# Nanobody replacements at the surface of mouse Stard4

The target was mouse StAR-related lipid transfer protein 4 (Stard4).

Target sequence: ASISTKLQNTLIQYHSIKEDEWRVAKKVKDVTVWRKPSEEFNGYLYKAQGVMDDVVNNVIDHIRPGPWRLDWDRLMTSLDVLEHFEENCCVMRYTTAGQLLNIISPREFVDFSYTVGYEEGLLSCGVSVEWSETRPEFVRGYNHPCGWFCVPLKDSPSQSLLTGYIQTDLRGMIPQSAVDTAMASTLANFYSDLRKGLR

Starting nanobody, numbered sequentially along the chain: QVQLVESGGGLVQAGGSLRLSCAASGFRFSSYAMGWYRQAPGKQRELVAAITSSGSTTYGDFVKGRFTISRGNAKNTVYLQMNSLSVEDTAVYYCARGFTFKWGSTYEVWFDYWGQGTQVTVSS

This is the structural model for those sequences.
């Protein structure tokens, strides 16, 4: 079985986790962020959900690796496609800005990315790969299986429901409370920044 | 451009040994997983061995301890030492490049690029 299939099935499994297993981590306007302990590492699997005022294809095109990501995502500071494969998948290297007055210094990730159909919408998912090349200005983080489901709203076809699953090992020596704050805030800001980028 | 050039194939008697080499260029070799596949006439391509960027190895069941994969990152080369060869090992052997993924404590390799292959023929 391909890594794409394994990744897709893992995200679908996360999307099936029962409501009572999640604990609310943050609410900002109409965006809710939940978390539960991760089975992949010593940390949390985060879930976020909110409505986007755009159609699925445009929402996902702004999230997946592409020309628009750096225009709206204030956390992401660079993105390079290292390998481009057919079927909407790639390996990319991206960096993030420092957070919490640089308590979390800039990070670098090297991820496999795959976008595929899901119900009447799309799933854009990813996972980090081993990559030996490092740069001294960044700490190499690791994304465990993660992704974004985007489906049309039933009663409002010009809108879509965006649900994300994120479990990031930031590495390094960071106080747990700083990690928790950064992860919840990053997910909430993702939605507000994306909404501005879609206008 | 990515290139994978296999060498070291040829004719060998049953019970003999061969060492295959694959010279890699056009990419940062040490960051990728590498592997060997083979294809006998009329058969599907099958995994012989894989080695992750960190050096962990996996072998196809038919290898039964007879083959060893290794890599020399300084020379951008992956090797396959083949011992105790039998007629069933006759095939074209292909070098492959890929990526290593971690799921909890297990590793998996996905291959994205293939060489032209080198013929190994084992006579009885």
């Amino acid at each position: 079985a391909s890594i794409s299939t394994k990744l897709q099935n893992t995200l679908i499994q996360y999307h099936s986790i029962k409501e009572d297993e999640w604990r609310v981590a943050k609410k900002v306007k109409d965006v809710t962020v939940w978390r539960k302990p991760s089975e992949e590492f010593n940390g949390y699997l985060y879930k976020a959900q909110g409505v986007m005022d755009d159609v699925v294809n445009n929402v996902i095109d702004h999230i997946r690796p592409g020309p628009w990501r750096l225009d709206w995502d204030r956390l992401m500071t660079s993105l390079d496609v290292l390998e481009h494969f057919e079927e909407n998948c790639c390996v990319m290297r991206y960096t993030t800005a420092g957070q919490l007055l640089n308590i979390i210094s800039p990070r670098e990730f090297v991820d496999f990315s795959y976008t595929v159909g899901y119900e009447e919408g799309l799933l854009s998912c990813g996972v980090s790969v081993e990559w030996s090349e490092t740069r001294p200005e960044f700490v190499r983080g690791y994304n465990h299986p993660c992704g974004w489901f985007c489906v049309p709203l039933k009663d409002s076809p010009s809108q879509s429901l965006l649900t994300g699953y994120i479990q990031t090992d930031l590495r390094g020596m960071i106080p747990q409370s700083a990690v928790d704050t950064a992860m919840a805030s990053t997910l909430a800001n993702f939605y507000s920044d994306l909404r501005k980028g879609l206008r | 451009q990515v290139q994978l050039v296999e060498s070291g194939g040829g004719l060998v008697q049953a019970g003999g040994s061969l060492r295959l080499s694959c010279a890699a260029s056009g990419f940062r070799f040490s960051s990728y997983a590498m592997g060997w596949y083979r294809q006998a006439p009329g058969k599907q391509r099958e995994l012989v061995a894989a080695i992750t960027s960190s050096g962990s190895t996996t072998y196809g069941d038919f290898v039964k301890g007879r083959f060893t994969i290794s890599r020399g990152n300084a020379k951008n080369t992956v090797y396959l030492q083949m011992n105790s060869l039998s007629v069933e090992d006759t095939a074209v052997y292909y070098c492959a490049r890929g990526f290593t993924f971690k799921w909890g404590s297990t590793y998996e390799v996905w291959f994205d690029y293939w060489g032209q292959g080198t013929q190994v023929t084992v006579s009885s």

All structures were computed models, and the binding outcomes drawn from them were predictions, not measurements.

## The flanks of CDR3

Round 1 made the replacements G98T+W110Y. The variant was expected to show far weaker binding than the starting design, which stayed as the current lead. Binder W110 had rested against target I3 and F85, whereas the smaller tyrosine reached only I3. Binder position 98 made no lasting target contact before or after, though threonine may have strained a loop shape that glycine allowed. This round could not separate the two replacements.

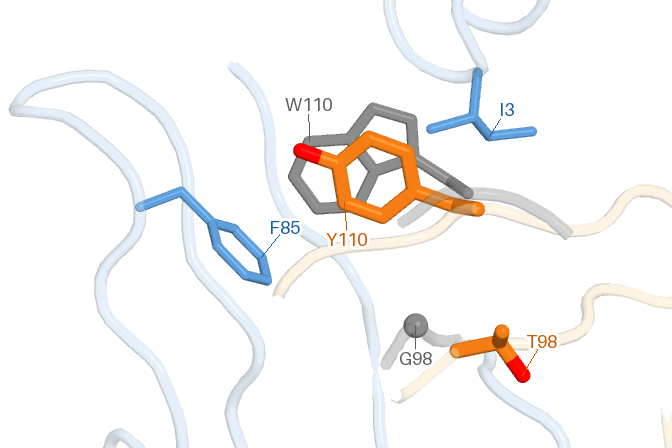
G98T+W110Y near target I3 and F85, with old side chains in gray, new ones in orange and target residues in blue. Only one of the repeated predictions is pictured each time, with dashes for its possible hydrogen bonds; a bond that most other predictions lack is treated as absent in the text.

## CDR1 and the target loop from W131 to E133

Round 2 tested S31D+W110Y. Versus the current lead, this variant was predicted to be the stronger binder, and both replacements were carried forward. Binder S31 had leaned on target W131 and hydrogen-bonded to target S132. Aspartate did the same and added hydrogen bonds to the target backbone at S132 and E133, at the price of a negative charge beside E133. Binder Y110 lay against target S2 and I3, giving up F85. Since W110Y appeared in both rounds, G98T became the likelier cause of the earlier loss.

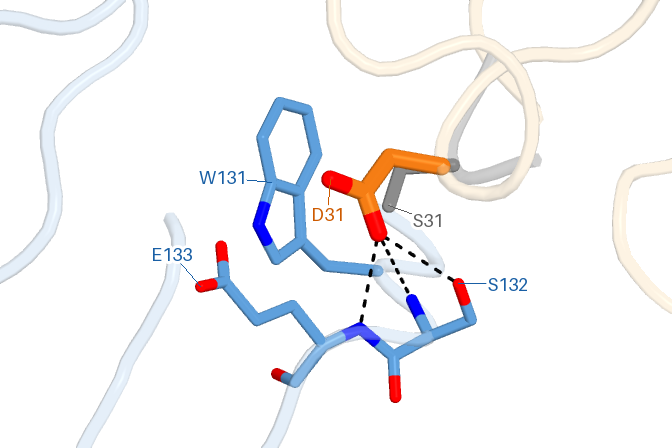
S31D beside target W131, S132 and E133.

Round 3 set D31N against the current lead, and the predicted binding advantage went to the variant, which became the new lead. Asparagine kept the hydrogen bonds of aspartate and also touched and hydrogen-bonded to the side chain of target E133. Binder R28 regained a salt bridge with that glutamate, while binder F99 lost contact with target W131. A neutral amide of similar shape probably helped by removing repulsion and supplying a hydrogen-bond donor.

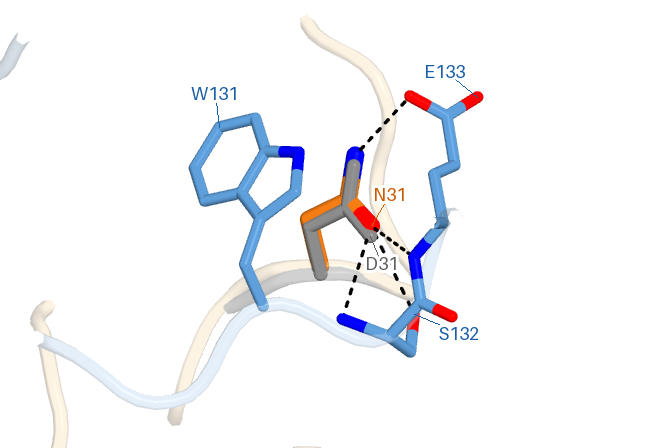
D31N beside target W131, S132 and E133.

Round 4 introduced N31S+S105N. Following these replacements, the target was predicted to be bound worse than by the current lead, so neither was kept. Serine at binder position 31 still met target W131 and S132, but lost the backbone hydrogen bonds and all contact with target E133. Binder position 105 had no stable target partner as either residue. The thinner CDR1 network was a plausible cause, although S105N could also have contributed.

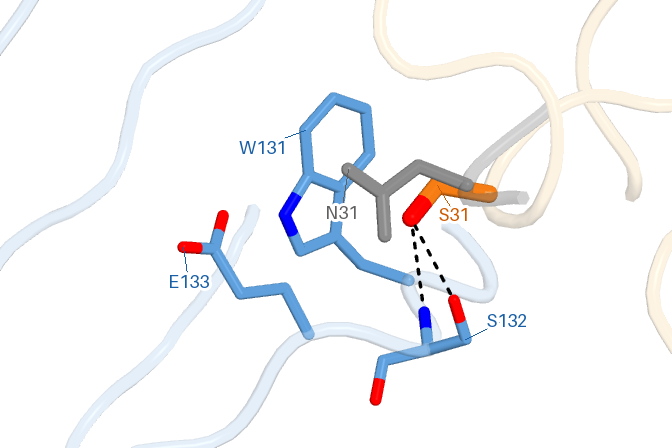
N31S beside target W131, S132 and E133.

## CDR3 on the target strands

Round 5 tried F99I alone. Its effect on modelled binding was severely detrimental, and phenylalanine stayed. The ring of binder F99 had covered target E83, F85 and V91, while isoleucine touched F85 and V129. Elsewhere, binder G104 lost its backbone hydrogen bond to target E40, binder Y110 left target S2, and binder R28 came near the like-charged target R93. A shorter, branched side chain apparently could not fill in for the flat ring, and the binder seemed to settle differently.

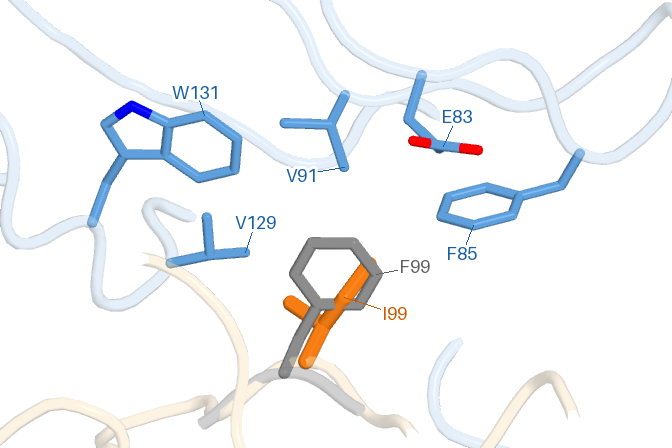
F99I among target E83, F85, V91, V129 and W131.

## Around target E130 and Y142

Round 6 combined S53N+K102Y+S105N. The variant was expected to show weaker binding than the current lead and was dropped. In CDR2, binder S53 had hydrogen-bonded to target E130, whereas asparagine lay against that residue and bonded to its backbone. Binder Y102 kept the backbone hydrogen bond to target Y142, but its side chain turned from Y142 to touch and hydrogen-bond with E130. Binder N105 again found no steady partner. Among other shifts, binder N31 lost a hydrogen bond to target S132.

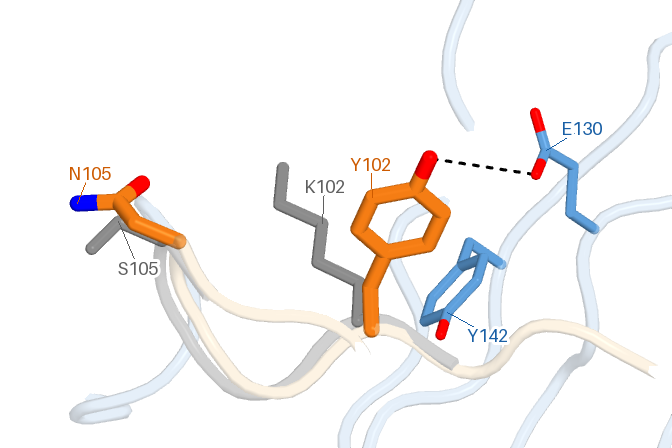
K102Y+S105N with target E130 and Y142.

Round 7 tested S53N+K102Y. Versus the current lead, the variant was predicted to be about as good a binder, and the lead was unchanged. Binder N53 contacted target E130 and hydrogen-bonded to target S132, while binder N31 lost a bond to that serine. Binder Y102 lay against both target E130 and Y142. Only S105N distinguished this variant from that of round 6, which implicated it in that loss, though no direct contact explained why.

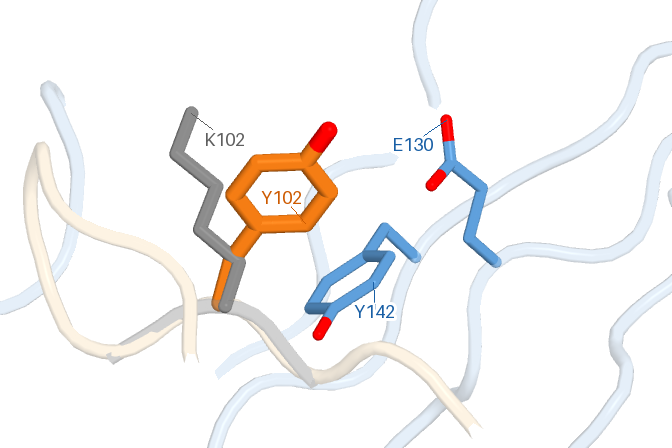
K102Y with target E130 and Y142.

Round 8 set T100N against the current lead, and the lead held a large advantage in predicted binding, so threonine stayed. Binder T100 had paired backbone to backbone with target E130 and nestled against it. Asparagine preserved both contacts and even added a hydrogen bond. However, binder S53 lost its bond to target E130, and binder N31 lost its bond to the backbone of target S132. Asparagine may have disturbed these neighbors, or the branched threonine may have better supported an extended backbone.

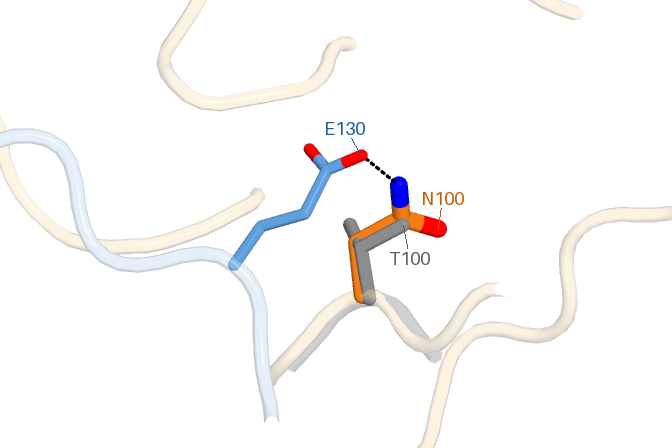
T100N next to target E130.

Round 9 introduced S53N+K102R. Following this pair, the target was predicted to be bound slightly better than by the current lead, and both were carried forward. Binder N53 again traded the serine's hydrogen bond to target E130 for close contact, and took over a bond to target S132 from binder N31. Binder R102 held target Y142 as lysine had, through a backbone hydrogen bond and side-chain contact, but sat near the positive target R171. Comparison with round 7 suggested a small preference for arginine over tyrosine, which the contacts did not clearly explain.

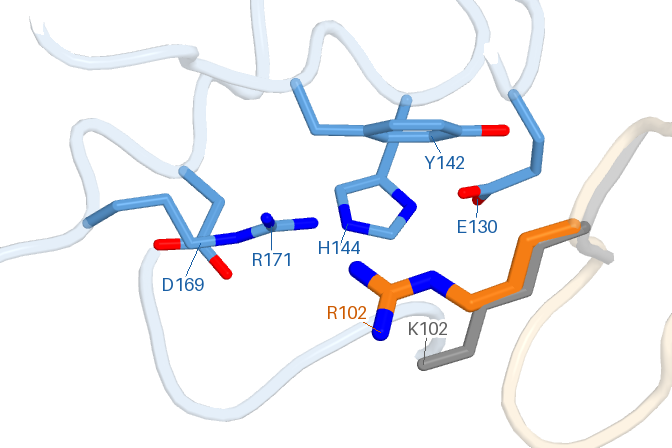
K102R among target E130, Y142, H144, D169 and R171.

Round 10 tried R102Q. Its effect on computed binding was roughly neutral, and arginine stayed. Glutamine kept the contacts with target Y142 and removed the like-charge pairing with target R171. Binder Y110 gained contact with target A1, while binder N53 slipped off target E130. A positive charge at binder position 102 therefore seemed dispensable.

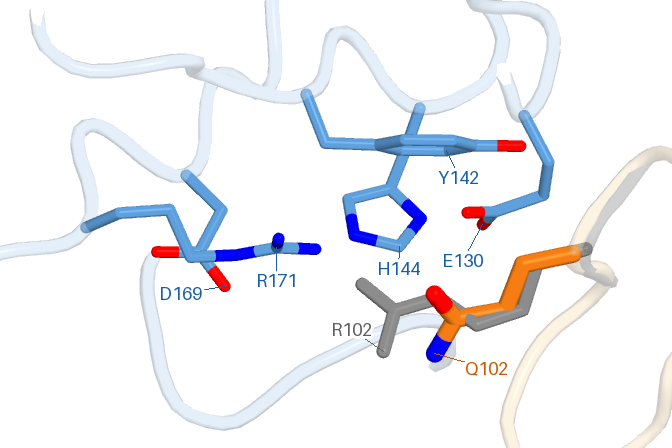
R102Q among target E130, Y142, H144, D169 and R171.

## The CDR1 edge and the CDR3 face

Round 11 combined R28T+S30R+R102K. The variant was expected to show binding on par with the current lead and was not adopted. Binder T28 lost the salt bridge to target E133 and made no steady contact in its place. Binder R30 kept the backbone hydrogen bond to target S132 and now lay against E133, perhaps compensating. Binder K102 retained only its backbone bond to target Y142.

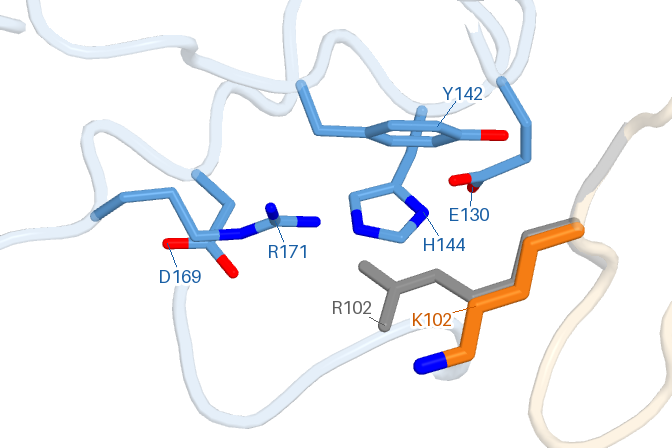
R102K among target E130, Y142, H144, D169 and R171.

Round 12 tested N53Q+F101S. Versus the current lead, the variant was predicted to be by far the weaker binder and was discarded. Binder F101 had occupied a hydrophobic patch formed by target I3, F112, V127 and V129. Serine touched only V129 of these, and hydrogen-bonded to target Y142 and the S128 backbone. Binder F99 shifted toward target I3 and F112, leaving E83 and V91. Binder Q53 exchanged the asparagine's contacts for a bond to the backbone of target E130. Losing the ring was the likeliest cause, although F101S was not tested alone.

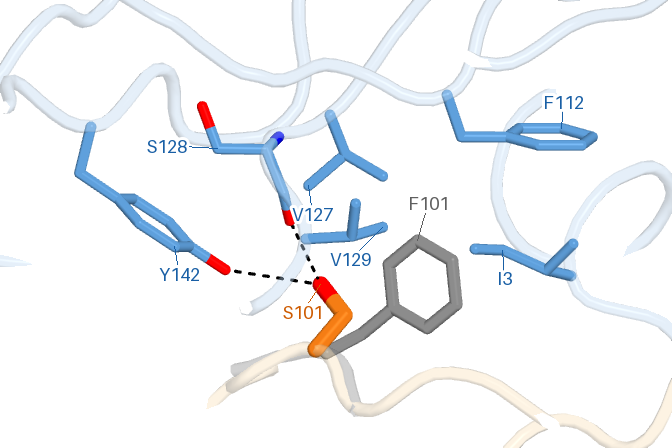
F101S among target I3, F112, V127, S128, V129 and Y142.

Round 13 set R28Y+S30R+R102K against the current lead, and predicted binding was about tied, leaving the lead in place. Binder Y28 rested on target E133 where arginine had formed a salt bridge. Binder R30 and K102 made only their backbone hydrogen bonds, to target S132 and Y142 respectively. Together with round 11, this suggested that the salt bridge was not essential, at least with arginine at binder position 30.

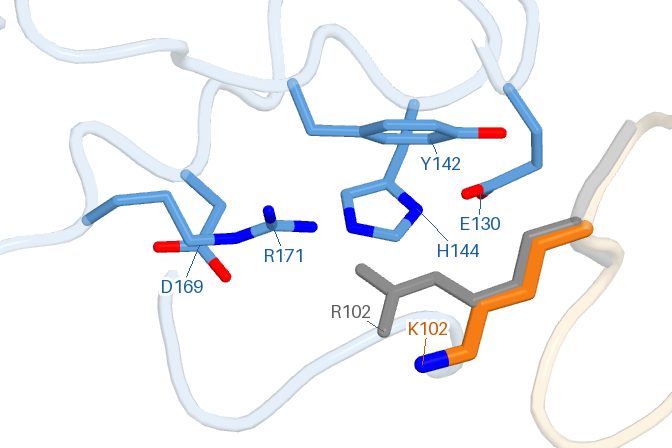
R102K with target E130, Y142, H144, D169 and R171.

Round 14 introduced D112Y. Following this replacement, the target was predicted to be bound worse than by the current lead, and aspartate stayed. Both side chains touched target F85, so the larger ring gained no new partner. Farther away, binder N53 lost its contacts with target E130 and S132, and binder R102 no longer leaned on target Y142. The added bulk may have shifted the binder, but the local contacts did not explain the loss.

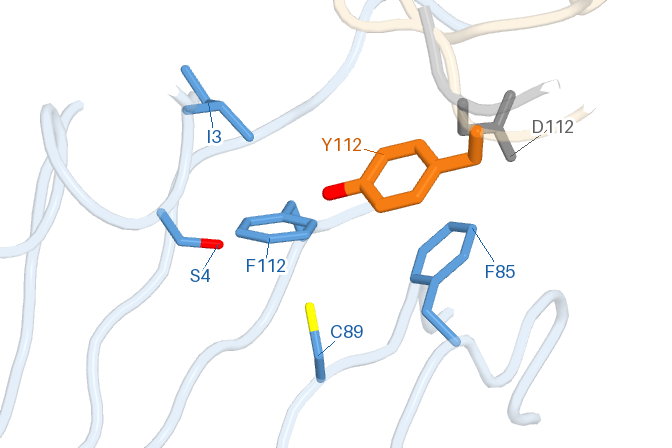
D112Y near target I3, S4, F85, C89 and F112.

## The whole interface

The best design came from round 9 and carried S31N+S53N+K102R+W110Y. It was predicted to bind far better than the starting nanobody, and its interface was modelled with confidence.

Final sequence: QVQLVESGGGLVQAGGSLRLSCAASGFRFSNYAMGWYRQAPGKQRELVAAITNSGSTTYGDFVKGRFTISRGNAKNTVYLQMNSLSVEDTAVYYCARGFTFRWGSTYEVYFDYWGQGTQVTVSS

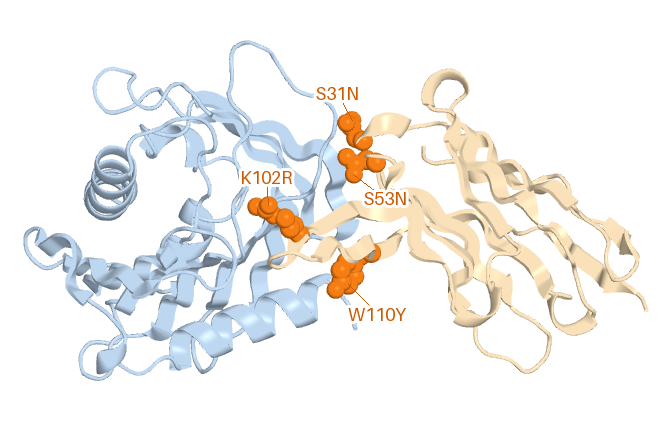
The final complex, with the target in pale blue, the binder in pale orange and side chains that differ from the start as orange spheres.

The predictions favored aromatic rings at binder positions 99 and 101, covering the target surface formed by I3, F85, V91, F112, V127 and V129. Between them, they favored threonine at 100, paired with the backbone of target E130. Binder W103 on the target helix and the salt bridges from binder R97 and E108 to target E83 and K6 were present in both the starting and final designs, but were never tested by replacement.

Beside target E133, the predictions favored a neutral amide at binder position 31, the clearest isolated gain. Binder N53 and R102 together added a little, and Y110 was accommodated. Binder positions 28, 30 and 102 appeared tolerant, plausibly because the latter two bonded through their backbones.

The predictions disfavored F99I, T100N and D112Y, as well as combinations containing G98T, F101S or S105N. Overall, they favored preserving the shape and hydrophobic core of CDR3 while tuning the polar contacts around it, since new hydrogen bonds did not rescue variants that altered that core.